Nanobody edits against an archaeal Ssb-like OB fold protein, round by round

Target, the single-stranded DNA binding protein Ssb-like OB fold domain-containing protein from Candidatus Bathyarchaeota archaeon: MPTPQPLEQERYQKKQQIDNLRFGMKGIDVKAKIVEVPPIKPGITRWGTECYVSNAMIADETGSIRLSLWNKQIDKVRVGDEVELTNCSVSRFAGQPQLRLRRKSTMSVINHLQREAS
Starting nanobody, with both chains numbered sequentially as shown: EVQLVESGGGQVETGGSLRLSCQASGSPLSIYLMAWFRQRPGKEREFVATIGPANDKTTYGSSVKGRFTISRDNAKSTVYLQMNSLKPEDTAVYYCYALRNLRESWGQGTQVTVSS

This is the structural model for those sequences.
Amino acid sequence: MPTPQPLEQERYQKKQQIDNLRFGMKGIDVKAKIVEVPPIKPGITRWGTECYVSNAMIADETGSIRLSLWNKQIDKVRVGDEVELTNCSVSRFAGQPQLRLRRKSTMSVINHLQREAS
Amino acid sequence: EVQLVESGGGQVETGGSLRLSCQASGSPLSIYLMAWFRQRPGKEREFVATIGPANDKTTYGSSVKGRFTISRDNAKSTVYLQMNSLKPEDTAVYYCYALRNLRESWGQGTQVTVSS
């Protein structure tokens, strides 16, 4: 029996609340608020190239999680922004879950109008 | 929309303790992720602690883990931050925060000053 037709949108848009995220999960979608963007740190990619990383904190009403942002991704977000993430994975860092954007992931930022007032 | 009012700030000596309260009104506390943030002089506002709506999941910033405890009493519509082993670096304005449906609500803040 084909299961893809009624679930294909849901499979690509498997929205998860932050409290449900567990190590090893893949292909997950999250909507959240940016609550912290720490100062950038220099880093090295797995291919040995230089990069910049910030481990932002994102939250929804169920919980919070770190989100690894790299290079230009960091410049796309500010504290207070809403983000919609697709096709993310949950990895482990220092014994804690951390959300990562993968090659096919997307990040859409919804900025509030108050940010541009002045 | 929820209204938040912090209290319990003040001056305390290094090594002392202080308990902050955040009174919520206009909406049931039980449906929100609640948090405390702080802003040290000249620094960006930083995350301190969160507590989920069922009061069973807490998360702490690395600088306060083991010293601060967030808790909630939904019947009193109040969130607490118990601050122990206070250091001068903890001097800041502390803000209560509520999140639901990706909408943020902030309190006005309460000053905590830790003297040497």
């Amino acid at each position: 029996m084909p299961t893809p037709q009624p679930l294909e949108q849901e499979r690509y848009q498997k929205k998860q609340q932050i409290d449900n995220l567990r190590f090893g999960m893949k292909g997950i979608d999250v909507k959240a608020k940016i609550v912290e963007v720490p100062p950038i740190k220099p880093g090295i990619t797995r291919w040995g190239t230089e990069c910049y990383v910030s481990n932002a904190m994102i939250a929804d009403e169920t919980g919070s999680i770190r989100l690894s942002l790299w290079n230009k991704q960091i410049d796309k977000v500010r504290v207070g922004d809403e983000v919609e993430l697709t096709n993310c994975s949950v990895s482990r860092f220092a014994g804690q879950p951390q959300l990562r954007l993968r090659r096919k992931s997307t990040m859409s930022v919804i900025n509030h109008l108050q940010r541009e007032a002045s | 929309e929820v209204q938040l009012v912090e209290s319990g700030g003040g001056q305390v000596e290094t090594g002392g303790s202080l308990r902050l309260s955040c009174q919520a009104s206009g909406s049931p506390l039980s449906i929100y992720l609640m948090a405390w943030f702080r802003q040290r002089p000249g620094k960006e506002r930083e995350f301190v602690a969160t507590i989920g709506p069922a009061n069973d999941k807490t998360t702490y910033g690395s600088s306060v883990k083991g010293r601060f405890t967030i808790s909630r009493d939904n019947a009193k519509s109040t969130v607490y931050l118990q601050m122990n082993s206070l250091k001068p670096e903890d001097t800041a304005v502390y803000y209560c925060y509520a999140l639901r449906n990706l909408r943020e609500s902030w309190g006005q803040g309460t000053q905590v000053t830790v003297s040497s």

Every structure and every outcome below was computed, not measured: each edit was judged on a predicted model of the complex and how favorable its interface looked.

1. The first edit paired Gly52Tyr in CDR2 with Leu102Trp in CDR3. It is predicted to be a loss for binding, and a large one, so the starting design stayed in place. Gly52 had made only slight contact with the target's Thr62. Leu102 did much more: its side chain sat against Lys31, Ala32, Asp60 and Glu82, and its backbone hydrogen-bonded to Lys33. With both edits in, the model could not place the binder reliably, so there are no new contacts to read. Two much larger side chains may simply have been too bulky, but the pair can't be separated.

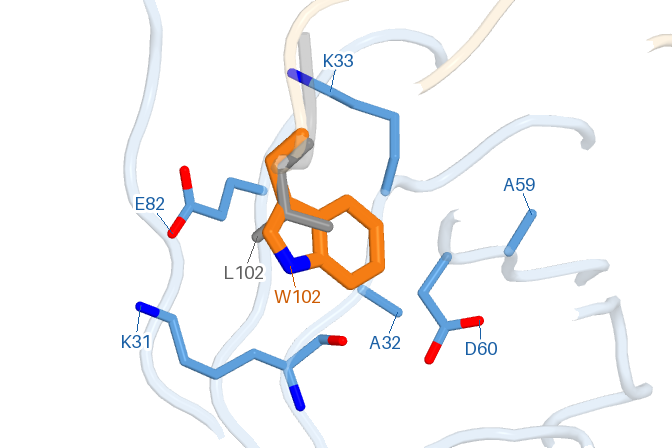
Leu102Trp laid onto the earlier design's pose, with the old side chain gray, the new one orange and the target's Lys31, Ala32, Lys33, Ala59, Asp60 and Glu82 blue. The close-ups each come from a single predicted structure, whose polar contacts are dashed; the description keeps to bonds found in a majority of the models.

2. Next came Pro53Ala in CDR2 with Glu104Asp in CDR3. Once this edit is made, the binder is expected to grip the target more tightly than the starting design does, so both changes were carried forward. Pro53 had rested against the target's Glu61; Ala53 kept that contact and added a backbone-to-backbone hydrogen bond with the same residue. Nearby, the binder's Asn55 picked up hydrogen bonds to Asp19 and to the backbone of Thr62. Asp104 touched Lys33 less than Glu104 had, and Leu102 lost its contact with Asp60. The new bonds around CDR2 probably account for the gain, though the two changes were never tested apart.

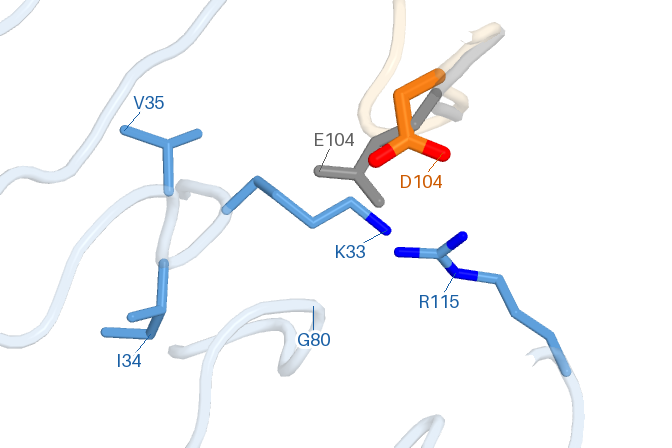
Glu104Asp, with Lys33, Ile34, Val35, Gly80 and Arg115 of the target.

3. This round made two CDR3 changes, Tyr97Phe and Leu102Met. For binding to the target, the edit was predicted to be inconsequential, and it was not kept. Phe97 sat against the target's Val35 just as Tyr97 had, which suggests that the tyrosine's hydroxyl was doing little there. Met102 kept leucine's neighbors and the backbone hydrogen bond to Lys33, and also reached Lys33's side and Asp60. Those extra contacts brought no predicted benefit.

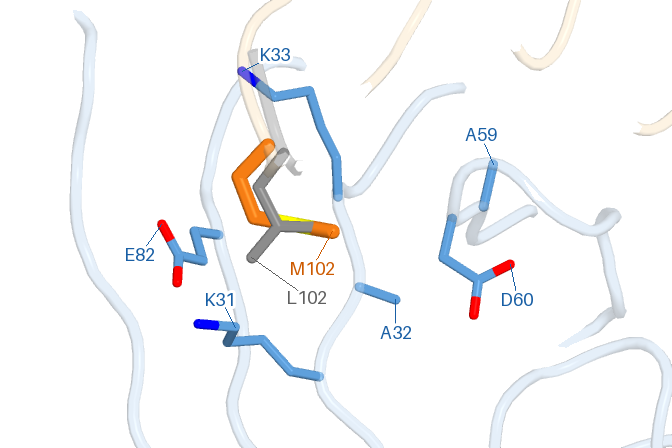
Leu102Met, with Lys31, Ala32, Lys33, Ala59, Asp60 and Glu82 of the target.

4. Two neighboring CDR2 residues became lysines: Ala54Lys and Asn55Lys. The edit is a predicted gain for binding, and both lysines were carried forward. Asn55 had hydrogen-bonded to Asp19 and to the backbone of Thr62. Lys55 gave up the Thr62 bond but formed a salt bridge with Asp19 and a hydrogen bond to Asn20, both on a target helix. A positive charge facing an acidic residue is the likely reason. Position 54 had no steady contact before or after, so the model shows no direct role for Lys54 at this stage.

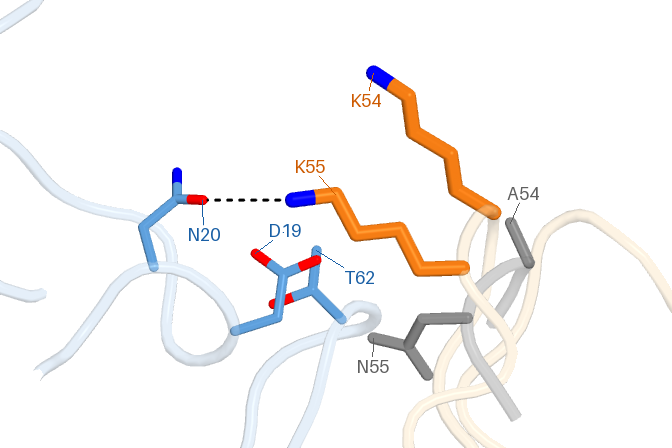
Asn55Lys and Ala54Lys, with Asp19, Asn20 and Thr62 of the target.

5. Ile31Gly in CDR1 was tried with Lys57Arg in CDR2. With these made, the binder is predicted to grip the target about as tightly as the best design so far does, so they were dropped. Residue 31 only grazed Glu61 in either form. Lys57 had sat against Asp19, uncomfortably near the positive Arg22; Arg57 instead hydrogen-bonded to Asp19's backbone. Elsewhere, Leu33 lost its backbone pairing with Glu61 and Lys55 lost some contact with Asp19. The new bond and these losses may have offset each other.

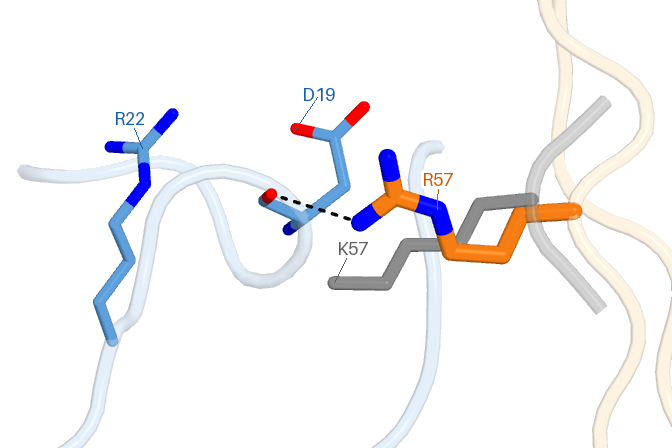
Lys57Arg, with Asp19 and Arg22 of the target.

6. Here Leu33Phe in CDR1 was combined with Thr50Val in CDR2. For binding to the target, the edit was predicted to be very harmful, and the best design so far stood. Leu33 had paired its backbone with that of Glu61 and rested on Glu61 and Gly63. Phe33 touched more residues (Ala59, Asp60, Glu61, Gly63 and Ser64), yet the backbone pairing was gone. Thr50 had hydrogen-bonded to Ser64, which Val50 cannot do through its side chain. Losing those polar links plausibly outweighed the added contact, but the share owed to each change is unknown.

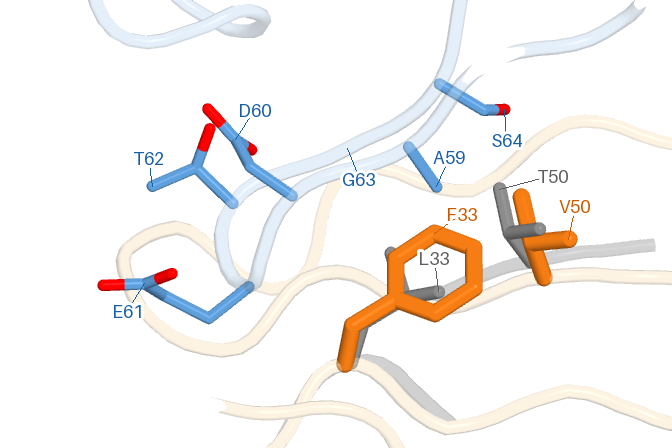
Leu33Phe and Thr50Val, with Ala59, Asp60, Glu61, Thr62, Gly63 and Ser64 of the target.

7. Both changes in this round fell in CDR2: Thr50Met and Ala53Arg. The edit is a predicted loss for binding, and it was rejected. Met50 gave up the hydrogen bond to Ser64 for contact with Val35, Ala59 and Ser64. Arg53 still lay against Glu61, but without the backbone pairing that Ala53 had made. The framework residue Phe47 also lost its backbone hydrogen bond to Glu36 and its contact with Met57. Larger side chains at 50 and 53 may have disturbed this closely fitted area.

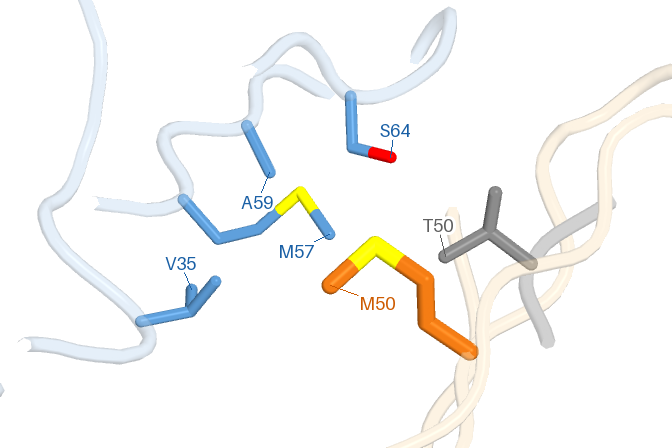
Thr50Met, with Val35, Met57, Ala59 and Ser64 of the target.

8. CDR1 was changed at two places, Ile31Val and Leu33Lys. Once this edit is made, the binder is expected to grip the target far more loosely than the best design so far does, so that design was retained. Ile31 had only brushed Glu61, while Leu33 held Glu61 by its backbone and rested on Gly63. The model gave no dependable placement for the edited binder, so the contacts cannot explain the drop. Replacing a greasy side chain with a charged one at 33 is the more drastic of the two changes, and a reasonable suspect.

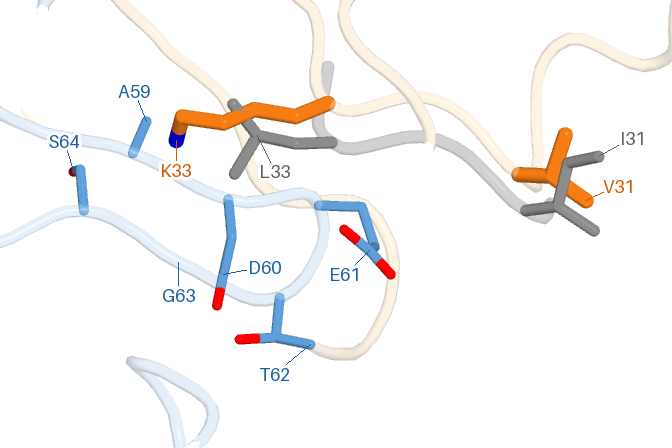
Leu33Lys and Ile31Val, with Ala59, Asp60, Glu61, Thr62, Gly63 and Ser64 of the target.

9. Attention moved to CDR3 with Leu99Val and Asn101His. For binding to the target, the edit was predicted to be harmful, and it was not adopted. Leu99 had been well seated against Lys33, Ala59 and Asp60; the shorter Val99 made only light contact with them and with Glu61. Residue 101 grazed Glu61 both before and after, and neighboring Arg100 gained contact with Glu61. The smaller side chain at 99 is the likeliest cause.

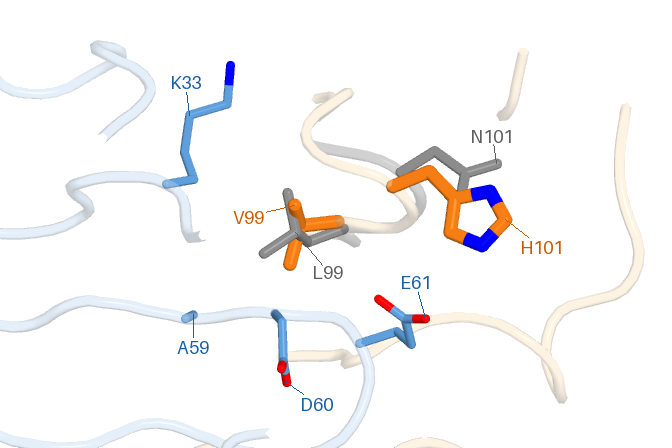
Leu99Val and Asn101His, with Lys33, Ala59, Asp60 and Glu61 of the target.

10. Gly52Tyr returned, this time with Lys55Glu, both in CDR2. The edit is a predicted loss for binding, by a wide margin, and the best design so far held. Tyr52 did find contact with Thr62 and Gly63. Glu55, however, lost everything Lys55 had made with Asp19 and Asn20, as expected when a negative side chain replaces a positive one beside an aspartate. The backbone pairing of Leu33 with Glu61, the Thr50 bond to Ser64 and Ala53's contact with Glu61 also vanished.

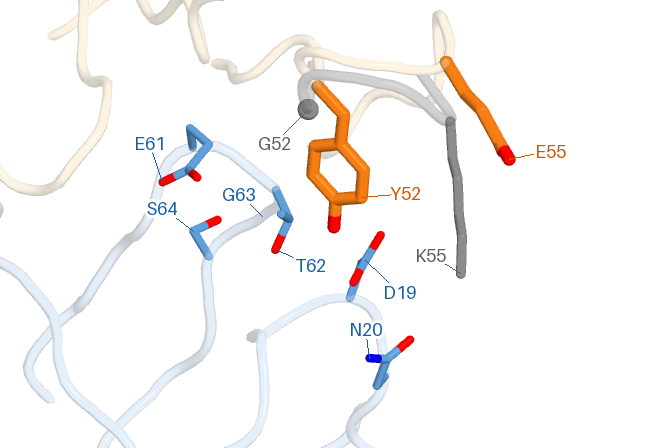
Gly52Tyr and Lys55Glu, with Asp19, Asn20, Glu61, Thr62, Gly63 and Ser64 of the target.

11. Lys57Thr in CDR2 was joined by Asp104Glu in CDR3, the latter restoring the starting residue. With both made, the binder is predicted to hold the target about as tightly as the best design so far does, so nothing changed. Thr57 only skimmed Asp19 and Thr62, but it also removed a positive charge from beside Arg22, which may have balanced the lost contact. Glu104 touched Lys33 more lightly than Asp104 had, with no visible penalty.

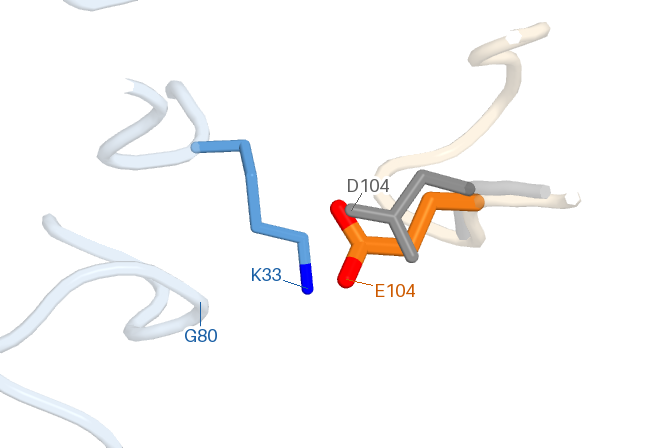
Asp104Glu, with Lys33 and Gly80 of the target.

12. The pair here was Leu29Ile in CDR1 and Leu102Phe in CDR3. For binding to the target, the edit was predicted to be beneficial, and both changes were carried forward. Residue 29 had no steady contact in either form. Phe102 stayed against Lys31, Ala32 and Glu82 and kept its backbone hydrogen bond to Lys33, though it lost side contact with Lys33. Thr50 gained contact with Ser64 and Lys54 with Thr62, while Asp104 lost some with Lys33. A broader aromatic surface at 102 may have helped, but the contacts do not settle it.

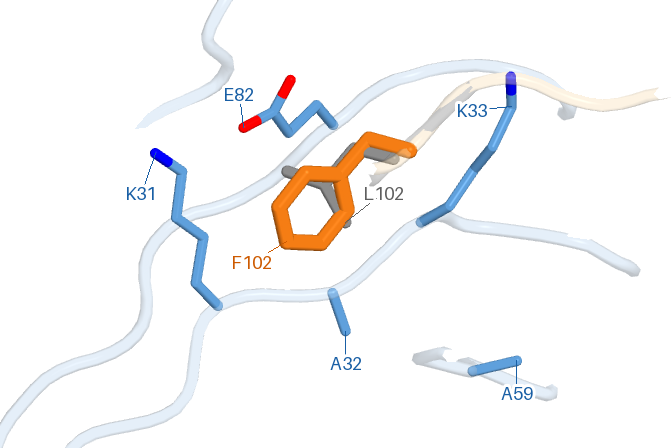
Leu102Phe, with Lys31, Ala32, Lys33, Ala59 and Glu82 of the target.

13. Gly52Met in CDR2 was made with Arg100Glu in CDR3. The edit is a predicted loss for binding, again a large one, and it was discarded. Gly52 had lightly touched Glu61, Thr62 and Gly63, and Arg100 had grazed Glu61. No reliable placement came out of the model, so the contacts leave the cause open. Putting a negative charge near Glu61 is unfavorable in principle, and so is crowding at 52.

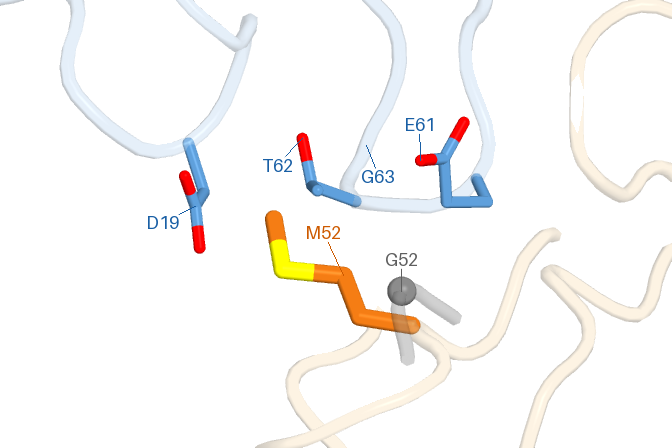
Gly52Met, with Asp19, Glu61, Thr62 and Gly63 of the target.

14. The two CDR2 lysines were both replaced, by Lys54Ser and Lys55Tyr. Once this edit is made, the binder is expected to grip the target more loosely than the best design so far does, so the lysines stayed. Lys54 had by now gained a hydrogen bond to Gln17 and contact with Thr62; Ser54 merely brushed Asp19. Lys55 had rested on Asp19 and hydrogen-bonded to Asn20, despite lying near Arg22, whereas Tyr55 only skimmed Asp19. Losing two positive, long-reaching side chains near an acidic residue fits the result.

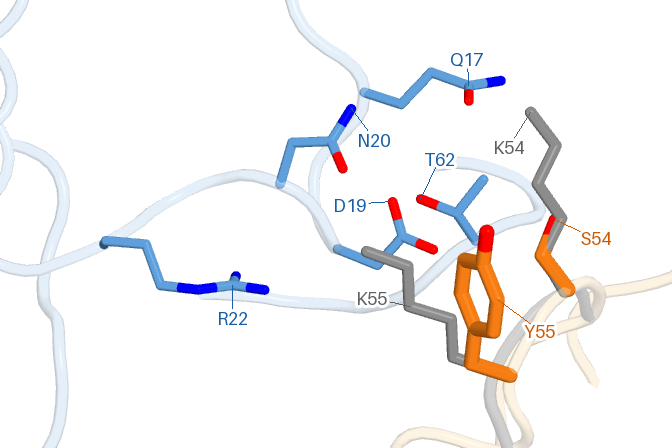
Lys55Tyr and Lys54Ser, with Gln17, Asp19, Asn20, Arg22 and Thr62 of the target.

15. Lys55Gly in CDR2 came with Phe102Leu in CDR3, which put the original leucine back. For binding to the target, the edit was predicted to be harmful, and it was turned down. Gly55 had no steady contact, so the links to Asp19 and Asn20 were gone. Leu102 kept the same listed neighbors as Phe102 and the same backbone bond to Lys33. The visible loss is therefore at 55, although a contribution from 102 can't be excluded.

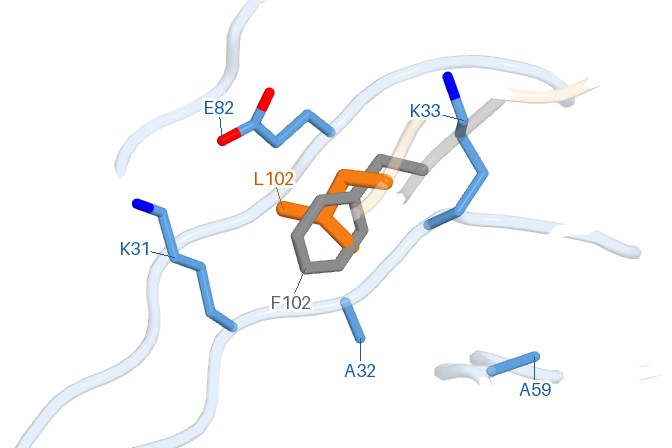
Phe102Leu, with Lys31, Ala32, Lys33, Ala59 and Glu82 of the target.

16. The last round changed CDR3 at Leu99His and Asp104Arg. The edit is a predicted loss for binding, and a large one, so the best design so far was left unchanged. Leu99 had rested on Lys33, Ala59 and Asp60, and Asp104 had formed a salt bridge with Lys33. The model could not settle on a placement for the edited binder. Arginine at 104 would set positive against positive near Lys33, a plausible part of the trouble, with the polar histidine at 99 perhaps adding to it.

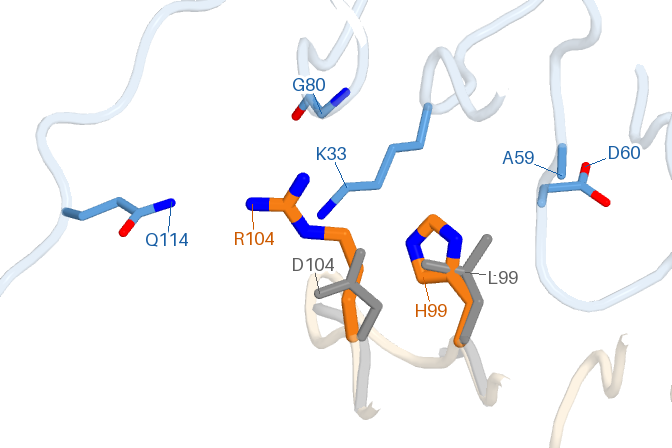
Leu99His and Asp104Arg laid onto the earlier design's pose, with Lys33, Ala59, Asp60, Gly80 and Gln114 of the target.

The overall best is therefore the design from round 12, which carries Leu29Ile, Pro53Ala, Ala54Lys, Asn55Lys, Leu102Phe and Glu104Asp. It is predicted to bind far better than the start.

Final nanobody: EVQLVESGGGQVETGGSLRLSCQASGSPISIYLMAWFRQRPGKEREFVATIGAKKDKTTYGSSVKGRFTISRDNAKSTVYLQMNSLKPEDTAVYYCYALRNFRDSWGQGTQVTVSS

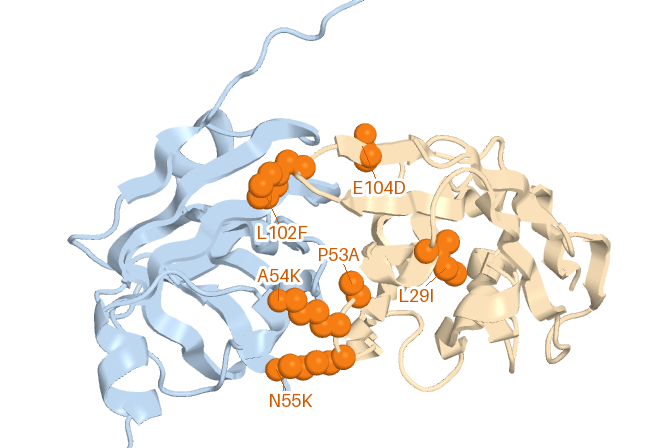
The whole final complex, target pale blue and binder pale orange, with the side chains that differ from the start as orange spheres.

What does this target want from a binder? Since nearly every round changed two residues, these lessons are leanings. In CDR2, the predictions favor lysine at 55, facing the target's Asp19 and Asn20; glutamate, tyrosine and glycine there all came in losing pairs. Lysine at 54 looks like a useful partner. They also favor threonine at 50, whose bond to Ser64 was lost with valine or methionine, and a small alanine at 53, beside Glu61. Glycine at 52 is best left alone, as every larger replacement came with a large predicted loss.

In CDR1, leucine at 33 is favored over phenylalanine or lysine. In CDR3, leucine at 99 suits the patch formed by Lys33, Ala59 and Asp60 better than valine or histidine seemed to. Position 102 wants a hydrophobic side chain: leucine, methionine and phenylalanine all kept its contacts, while tryptophan appeared only in a failed pair. At 104, an acid facing Lys33 is favored, with aspartate and glutamate hard to tell apart, and arginine is best avoided. Positions 57 and 97 offer little to gain, since the swaps tried there made no clear predicted difference.